# Mutating a nanobody against a coiled-coil protein

Our starting design is a 113-residue nanobody, set against the helices of a coiled coil domain-containing protein from Candidatus Accumulibacter aalborgensis (the sequence may cover just one domain). All structures and binding effects here are computed, and only experiments could confirm them.

Target: MSTRRDEYIEKMKLQLDDVNAKMSALEAKAQEAKAGAHEKYQAEMAKLREQSQLAIAKLDELRAAGEDSWETMVAEMEKLRDAFIRSFHYFKSQI

Starting nanobody: DVQLQASGGGSVQAGGSLRLSCVASQNIDSFLYMGWYRQVPGSQRERVALIFGRSTLIAGSVEGRFTISRDNAKNSIYLQMNNLKPEDSAVYYCRAQGEDDYWGQGTQVTVSS

Co-folded model of the target and the binder:
Amino acid sequence: MSTRRDEYIEKMKLQLDDVNAKMSALEAKAQEAKAGAHEKYQAEMAKLREQSQLAIAKLDELRAAGEDSWETMVAEMEKLRDAFIRSFHYFKSQI
Amino acid sequence: DVQLQASGGGSVQAGGSLRLSCVASQNIDSFLYMGWYRQVPGSQRERVALIFGRSTLIAGSVEGRFTISRDNAKNSIYLQMNNLKPEDSAVYYCRAQGEDDYWGQGTQVTVSS
């Protein structure tokens, strides 16, 4: 067992939890949008929810990862985290 | 700029099998994820299966019957559909999410009882 791996997983969970909490405020803001923009914002919210779901799924797999797969799974986890955060900031800038 | 070509649809009787293929015009490792969605007229597209890195995510309604896989050398992903049911009838679309969101043209699957 590695304390460093546990610390990585907890830090990643906190990052994902922080962005997901901010998404709730963003969803409320998107719901106030006029009808013409509503479809665009719903599509962007669906994309964000999907990326969040994939990141959470990867994190759960990382908790069970053996030593042989850890580094590969960390690389995949970070790619998903970065894409989710980038998409969140992009959508926030649009509403 | 990125093209996705879906194929393998057709008509089968309930209980039958089909394999869908989706070929990308570029290396599929560059995408965040790829997958399959399906749509019946009058409804929104629904997620069927995604592949992202070494991980997959399968919709509960098809779990145990459908499997997603990929072949990086052929820039392709596949959907193996077993024990097909009439409710699986839909147009199936391949999707790739990278810097932009790309969709294939769709392939029809029709399952008759």
């Amino acid at each position: 067992m590695s304390t460093r791996r546990d610390e990585y997983i907890e830090k990643m969970k906190l990052q994902l939890d922080d962005v997901n909490a901010k998404m709730s405020a963003l969803e409320a803001k998107a719901q106030e949008a006029k009808a013409g923009a509503h479809e665009k914002y719903q599509a962007e919210m669906a994309k964000l929810r999907e990326q969040s779901q994939l990141a959470i799924a990867k994190l759960d797999e990382l908790r069970a990862a053996g030593e042989d797969s850890w580094e590969t799974m960390v690389a995949e986890m970070e790619k998903l985290r970065d894409a989710f955060i980038r998409s969140f900031h992009y959508f926030k800038s649009q509403i | 700029d990125v093209q996705l070509q879906a194929s393998g649809g057709g008509s089968v009787q309930a209980g039958g099998s089909l394999r869908l293929s989706c070929v990308a015009s570029q290396n599929i490792d560059s995408f965040l994820y790829m997958g399959w969605y399906r749509q019946v007229p009058g409804s929104q597209r629904e997620r069927v299966a995604l592949i992202f890195g070494r991980s997959t995510l399968i919709a509960g309604s098809v779990e145990g019957r459908f499997t997603i896989s990929r072949d990086n050398a052929k820039n392709s992903i596949y959907l193996q559909m077993n024990n097909l049911k009439p409710e699986d009838s839909a147009v199936y679309y391949c999707r790739a999410q990278g810097e932009d969101d790309y969709w294939g043209q769709g392939t029809q699957v029709t399952v008759s009882s």

Residues are numbered sequentially along each chain, with no antibody numbering scheme.

At the outset, the target's Glu50 is surrounded by the nanobody's Tyr33, Tyr37, Arg47 and Arg95, which supply hydrogen bonds and salt bridges. Nearby, the nanobody's Tyr33, Leu50 and Phe52 cover target Leu54. The CDR1 loop reaches across to target Lys79, while CDR2 meets target Lys58, Glu61 and Glu76.

## 1. Leu32→Phe

This CDR1 mutant scores below the starting design. Leucine lies against the target's Gln51, Lys79, Leu80 and Ala83, whereas phenylalanine keeps only Lys79 and Ala83. The flat, rigid ring probably fits this patch less closely than a branched chain.

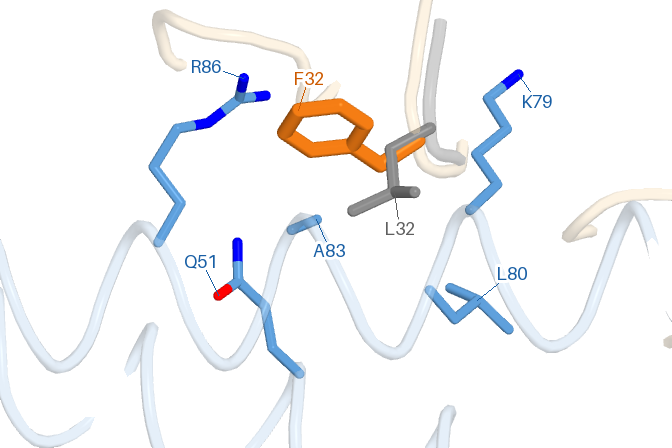
Leu32→Phe near target Gln51, Lys79, Leu80 and Ala83, with the old side chain in gray, the new one in orange and target residues in blue. These views use one predicted model apiece and draw its polar contacts as dashes; only those that persist from model to model count as bonds in the text.

## 2. Asp29→Ser + Gly53→Pro + Arg54→Ala + Glu99→Arg

Together, these mutations score far below the starting design, and the complex cannot be modelled reliably. Originally, the nanobody's Asp29 and Arg54 form backbone hydrogen bonds with target Lys79 and Glu76, respectively, while Gly53 and Glu99 make little or no contact. Proline could distort CDR2, but this mutant cannot single out a cause.

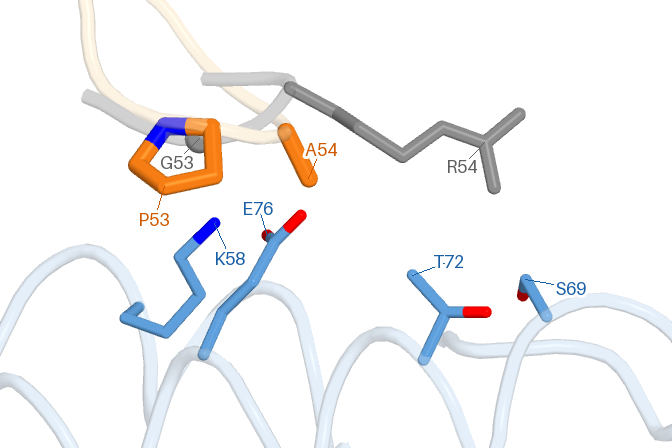
Arg54→Ala and Gly53→Pro, overlaid on the earlier pose near target Lys58, Thr72 and Glu76.

## 3. Asp29→Ser

On its own, Asp29→Ser scores about level with the starting design, which stays in place. The backbone hydrogen bond to target Lys79 fades to a glancing contact. That bond seems dispensable, and this mutation alone does not account for the previous drop.

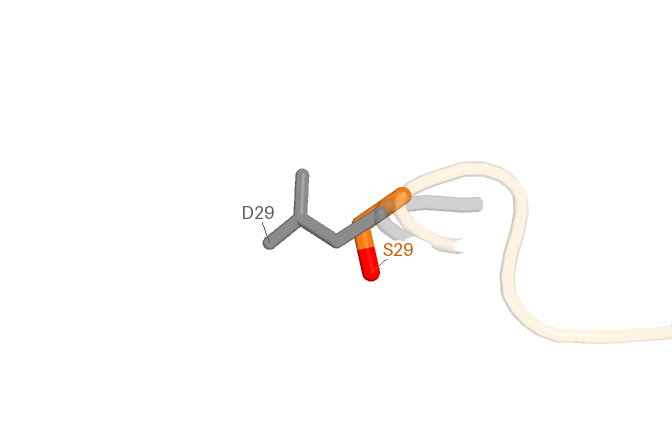
Asp29→Ser, with no target residue near enough to draw.

## 4. Ser55→Asp

Aspartate at this CDR2 position scores far below the starting design. Serine hydrogen-bonds to the target's Lys58 and Glu61, but the mutant has no dependable binding position. A negative charge might suit the lysine, yet it would also sit beside the glutamate, so repulsion is a plausible explanation.

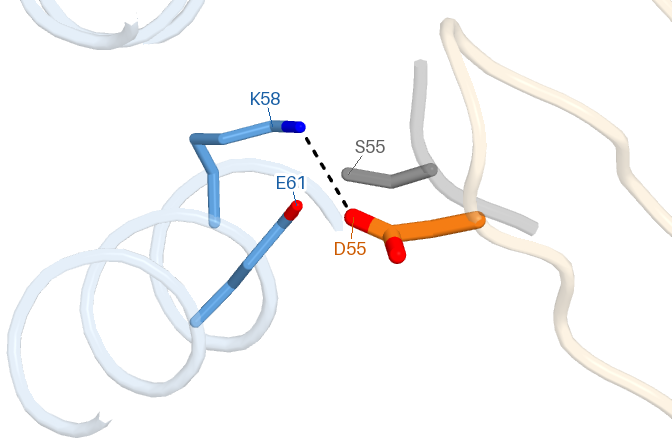
Ser55→Asp beside target Lys58 and Glu61.

## 5. Ser55→Leu

With leucine here, the mutant scores above the starting design and becomes the best design so far. It trades serine's hydrogen bonds for packing against target Leu54, Ala57, Lys58 and Glu61. Even charged residues have nonpolar stems, which leucine can cover.

Elsewhere, the nanobody's Leu57 reaches target Leu54 and its Tyr33 reaches target Gln51, although Asp29 and Leu32 give up some contacts. The added packing apparently outweighs the losses.

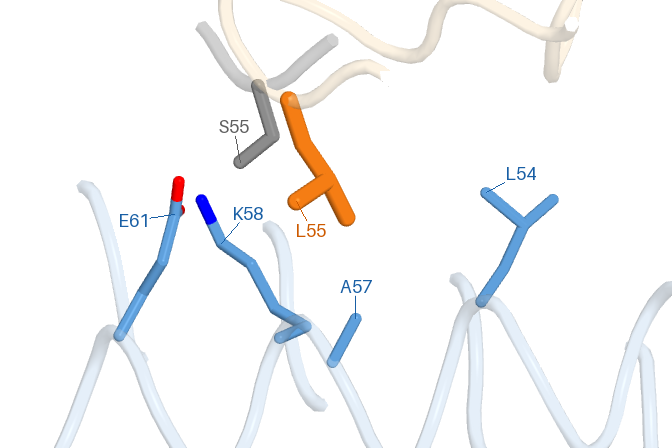
Ser55→Leu among target Leu54, Ala57, Lys58 and Glu61.

## 6. Tyr33→Trp + Leu50→Phe + Phe52→Leu + Arg95→Gly

This combination scores far below the best design so far, with no trustworthy model of the complex. The nanobody's Tyr33, Leu50 and Arg95 all contact target Glu50, and its Phe52 rests against target Lys58, Glu76 and Leu80. Enlarging two side chains while deleting a salt bridge may disrupt the Glu50 site, though the individual effects cannot be separated.

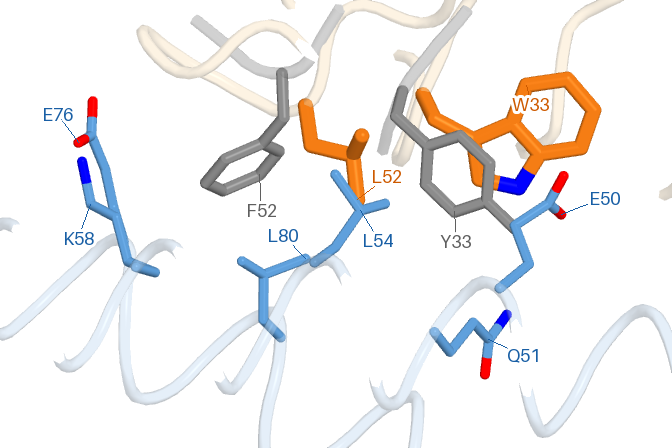
Phe52→Leu and Tyr33→Trp, superimposed on the earlier pose near target Glu50, Gln51, Leu54 and Leu80.

## 7. Leu50→Tyr

The Leu50→Tyr mutant lands far below the best design so far. The CDR2 leucine sits against the target's Glu50 and Leu54, and with tyrosine the nanobody's placement becomes uncertain. A bulky ring with a polar tip may not fit the space that leucine fills.

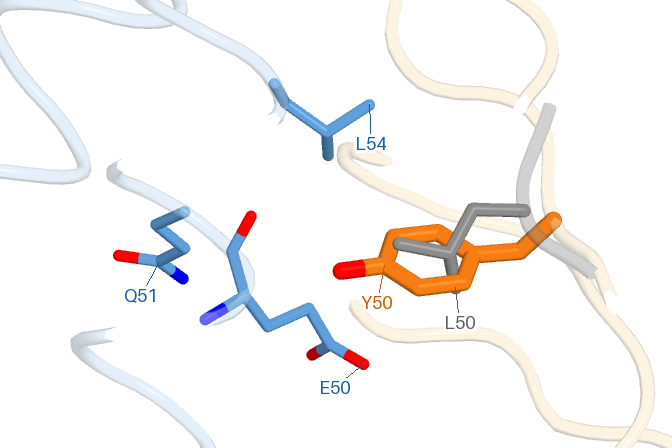
Leu50→Tyr, laid over the earlier pose beside target Glu50, Gln51 and Leu54.

## 8. Gln97→Val

Valine in CDR3 scores above the best design so far and is carried forward. Like the glutamine before it, it only grazes target Lys47 and Gln51, so its own contacts do not explain the gain.

Its neighbours do change. The nanobody's Asp101 forms a salt bridge with target Lys47, and Tyr37 settles against target Glu50, although Arg95 also ends up near the like-charged Lys47. Valine may act indirectly, by adjusting how the loop sits.

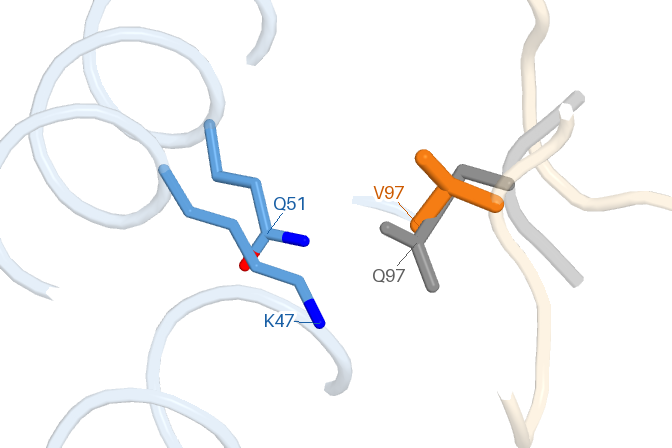
Gln97→Val near target Lys47 and Gln51.

## 9. Tyr33→Phe

Removing this CDR1 hydroxyl puts the score far below the best design so far. Tyrosine hydrogen-bonds to the target's Glu50 and Gln51 and nestles against both, as well as Leu54. Phenylalanine retains only Leu54. The hydroxyl probably helps seat the ring against its polar neighbours.

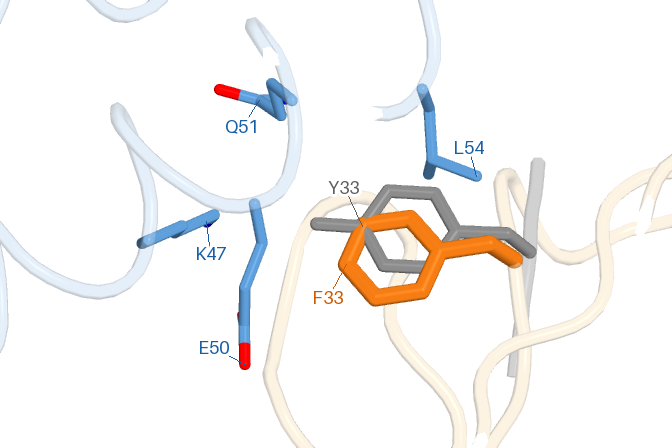
Tyr33→Phe with target Lys47, Glu50, Gln51 and Leu54.

## 10. Phe52→Leu

This mutant roughly ties with the best design so far and is not kept. Leucine preserves phenylalanine's contacts with target Glu76 and Leu80 but loses Lys58, and the nanobody's Leu55 slips off target Glu61. An aromatic ring seems optional here, perhaps because either hydrophobic side chain can cover target Leu80.

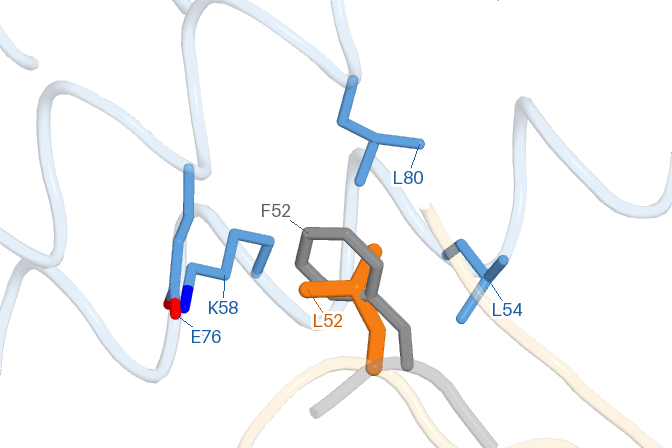
Phe52→Leu amid target Leu54, Lys58, Glu76 and Leu80.

## 11. Phe52→Tyr + Gly53→Tyr + Arg54→Ser + Leu55→Thr

The rewritten CDR2 scores above the best design so far, and all four mutations are kept. Tyr52 retains phenylalanine's contacts, adds target Leu54, and hydrogen-bonds to the target backbone at Glu76 and Leu80.

The nanobody's positions 53 and 54 had no lasting contacts just before this change. Now Tyr53 leans on target Glu76 and hydrogen-bonds to Lys79, while Ser54 bonds to target Glu61. Thr55 keeps leucine's contact with target Ala57 and Lys58 and adds hydrogen bonds to Lys58 and Glu61.

Outside the loop, Tyr33 loses its hydrogen bond to target Gln51, while Leu32 gains contact with target Gln51 and Ala83. Pairing nonpolar surface with hydroxyls plausibly suits this mixed patch, but the credit belongs to the group.

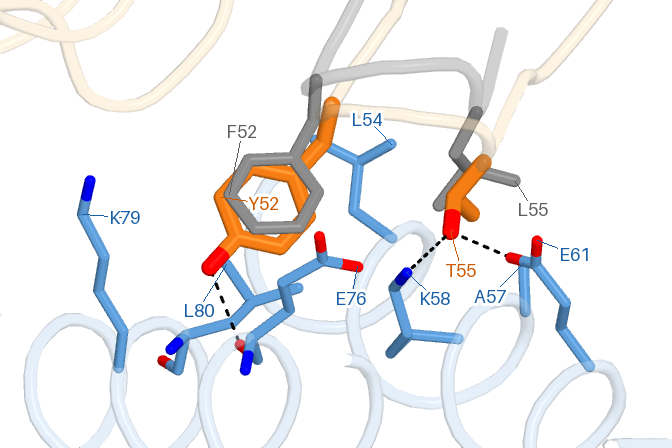
Phe52→Tyr and Leu55→Thr with target Leu54, Ala57, Lys58, Glu61, Glu76 and Leu80.

## 12. Tyr52→Arg

Arginine drops the score far below the best design so far. Of tyrosine's partners it keeps only target Leu80, and the bonds to the target backbone disappear. The nanobody's Leu32 also loses target Gln51, Lys79 and Leu80. A flexible, charged chain is probably a poor match for a site lined by leucines and flanked by target Lys58.

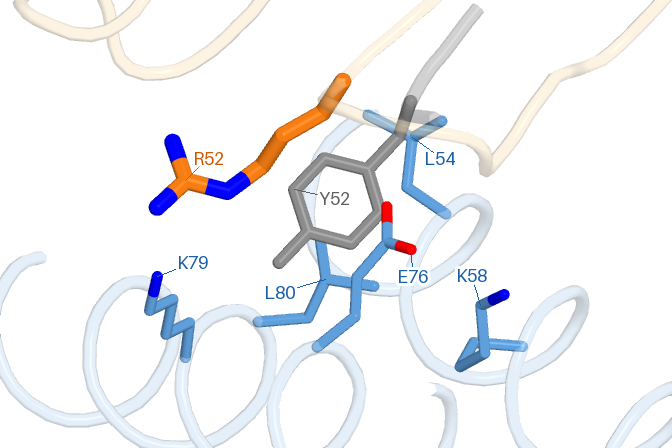
Tyr52→Arg near target Leu54, Lys58, Glu76, Lys79 and Leu80.

## 13. Tyr33→His

The histidine mutant also scores far below the best design so far. It still hydrogen-bonds to target Glu50, adds a bond to Gln51 and touches Leu54, but it lacks tyrosine's close packing against Glu50 and Gln51. The nanobody's Leu32 and Tyr52 shed contacts too.

Taken with the phenylalanine result, this suggests that position 33 needs tyrosine's size and hydroxyl together.

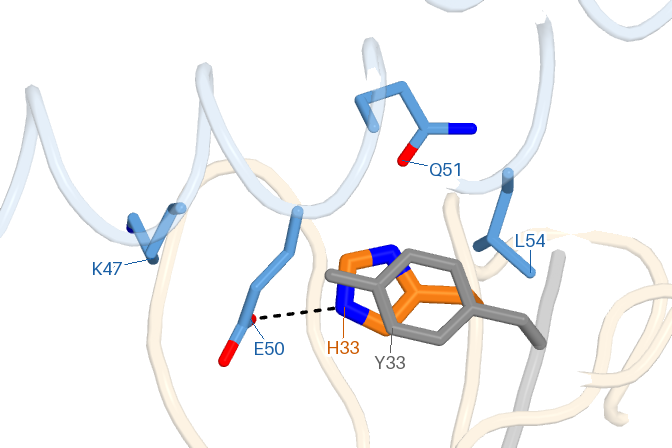
Tyr33→His beside target Lys47, Glu50, Gln51 and Leu54.

## 14. Asp29→Thr + Leu50→Gly + Tyr52→Phe + Arg95→His

These mutations score far below the best design so far, leaving the binding position unresolved. The nanobody's Asp29 only brushes the target, but the other changes remove a good deal: the leucine against target Glu50 and Leu54, the hydroxyl at position 52, and the arginine that pairs with target Glu50. Any or all of these could contribute.

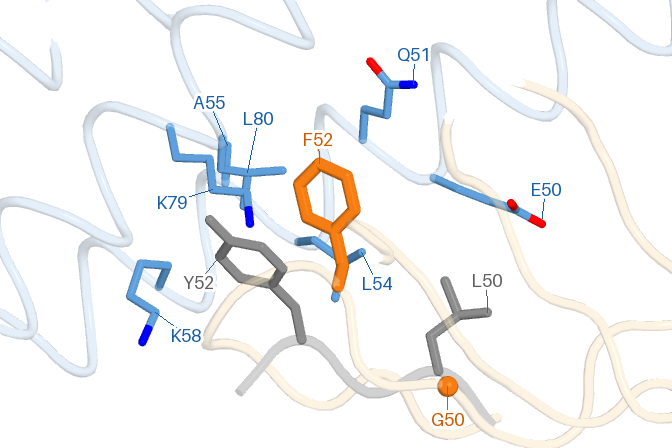
Tyr52→Phe and Leu50→Gly, overlaid on the earlier pose near target Glu50, Leu54, Lys58 and Leu80.

## 15. Tyr33→Phe + Thr55→Ser + Arg95→Gly + Val97→Asp

Here the score falls far below the best design so far. The modelled nanobody moves: Phe33 now meets target Phe88 and His89, Ser55 bonds to target Arg81, and Asp97 leaves target Lys47 for Lys92. Gly95 has no stable partner.

Losing both the hydroxyl and the salt bridge at target Glu50 may release the original pose. Tyr33→Phe is costly even alone, but the other mutations' share is unknown.

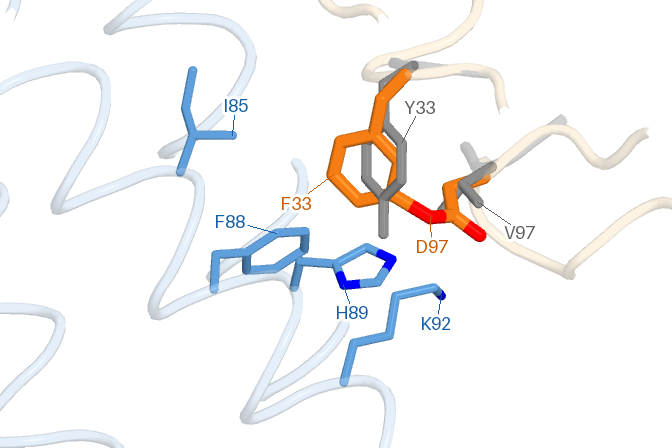
Tyr33→Phe and Val97→Asp, with the old nanobody laid onto the new pose near target Ile85, Phe88, His89 and Lys92.

## 16. Tyr53→Pro

Proline scores far below the best design so far, and no convincing complex emerges. It removes a ring that lies against target Glu76 and hydrogen-bonds to Lys79. Earlier designs manage with glycine here, so lost contacts may be only part of the story: proline's constrained backbone could also bend CDR2 out of shape.

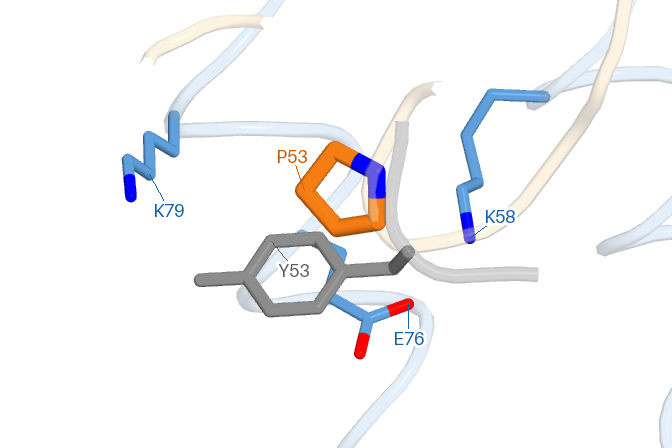
Tyr53→Pro, superimposed on the earlier pose near target Lys58, Glu76 and Lys79.

## 17. Leu50→Arg

This mutant comes in far below the best design so far. Arginine stays against target Glu50 and hydrogen-bonds to Gln53, but gives up Leu54 and forms no salt bridge. The nanobody's Tyr52 and Thr55 lose hydrogen bonds as well. A new polar contact apparently cannot replace leucine's hydrophobic fit.

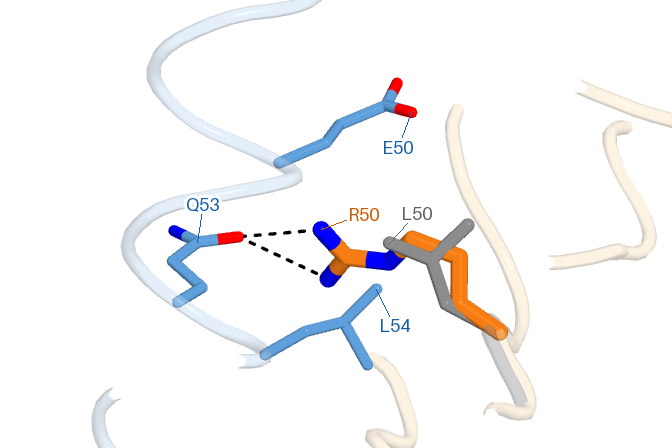
Leu50→Arg beside target Glu50, Gln53 and Leu54.

## 18. Thr55→Val

Valine scores about the same as the best design so far, so threonine stays. Similar in shape but lacking the hydroxyl, it loses the hydrogen bonds to target Lys58 and Glu61 while resting against both and Ala57. As with leucine earlier, nonpolar contact seems able to stand in for hydrogen bonding here.

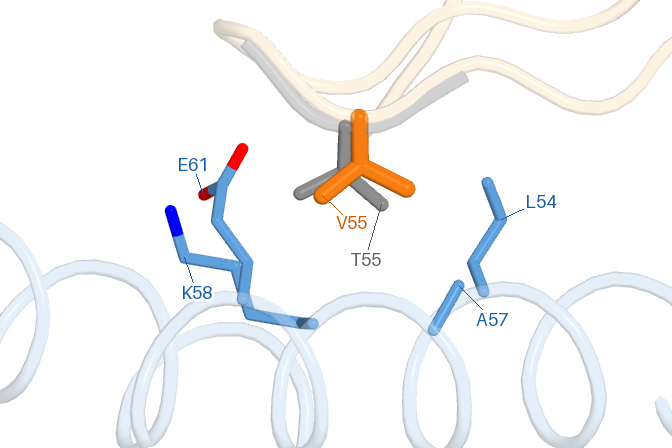
Thr55→Val among target Leu54, Ala57, Lys58 and Glu61.

## 19. Leu50→Lys

With lysine, the score is far below the best design so far, and the complex cannot be placed with any certainty. Leucine's contacts with target Glu50 and Leu54 thus have no clear replacement. A nearby glutamate does not guarantee that a positive charge will help; this spot seems to prefer a compact hydrophobic side chain.

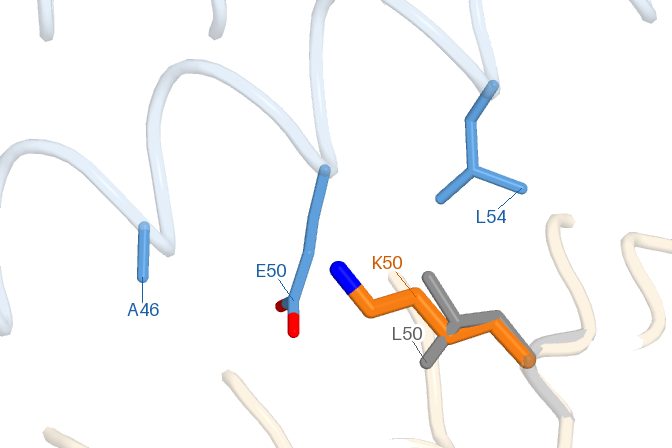
Leu50→Lys, laid over the earlier pose near target Ala46, Glu50 and Leu54.

## The final design

The best design overall is mutant 11, which scores far above the start and has a confidently predicted interface. Relative to the starting nanobody, it carries Phe52→Tyr + Gly53→Tyr + Arg54→Ser + Ser55→Thr + Gln97→Val.

Final nanobody: DVQLQASGGGSVQAGGSLRLSCVASQNIDSFLYMGWYRQVPGSQRERVALIYYSTTLIAGSVEGRFTISRDNAKNSIYLQMNNLKPEDSAVYYCRAVGEDDYWGQGTQVTVSS

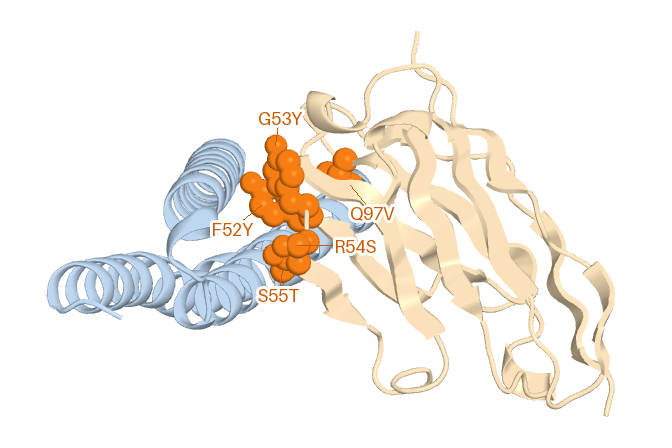
The whole final complex, with the target in pale blue, the nanobody in pale orange and side chains that differ from the start as orange spheres.

## What this target wants

The predictions favor a close fit around the target's Glu50 and Leu54. On the nanobody, that means tyrosine at 33, for both packing and hydrogen bonding, and leucine at 50. The nanobody's Tyr37, Arg47 and Arg95 complete the surroundings of Glu50, though none is tested alone.

Around target Leu80, they favor leucine at nanobody position 32 and a sizeable uncharged side chain at 52. The best arrangement has Tyr52 alongside Tyr53 and Ser54, which reach target Lys79 and Glu61. Nanobody position 55 does well with some nonpolar bulk against target Ala57 and Lys58, whether threonine, valine or leucine. Near target Lys47, Val97 is favored, possibly because it helps Asp101 form a salt bridge.

The nanobody changes to avoid, by these predictions, are phenylalanine at 32, phenylalanine or histidine at 33, tyrosine or a positive charge at 50, arginine at 52, proline at 53 and aspartate at 55. Although this target surface is rich in charges, the modelled gains come from uncharged side chains that fit it closely.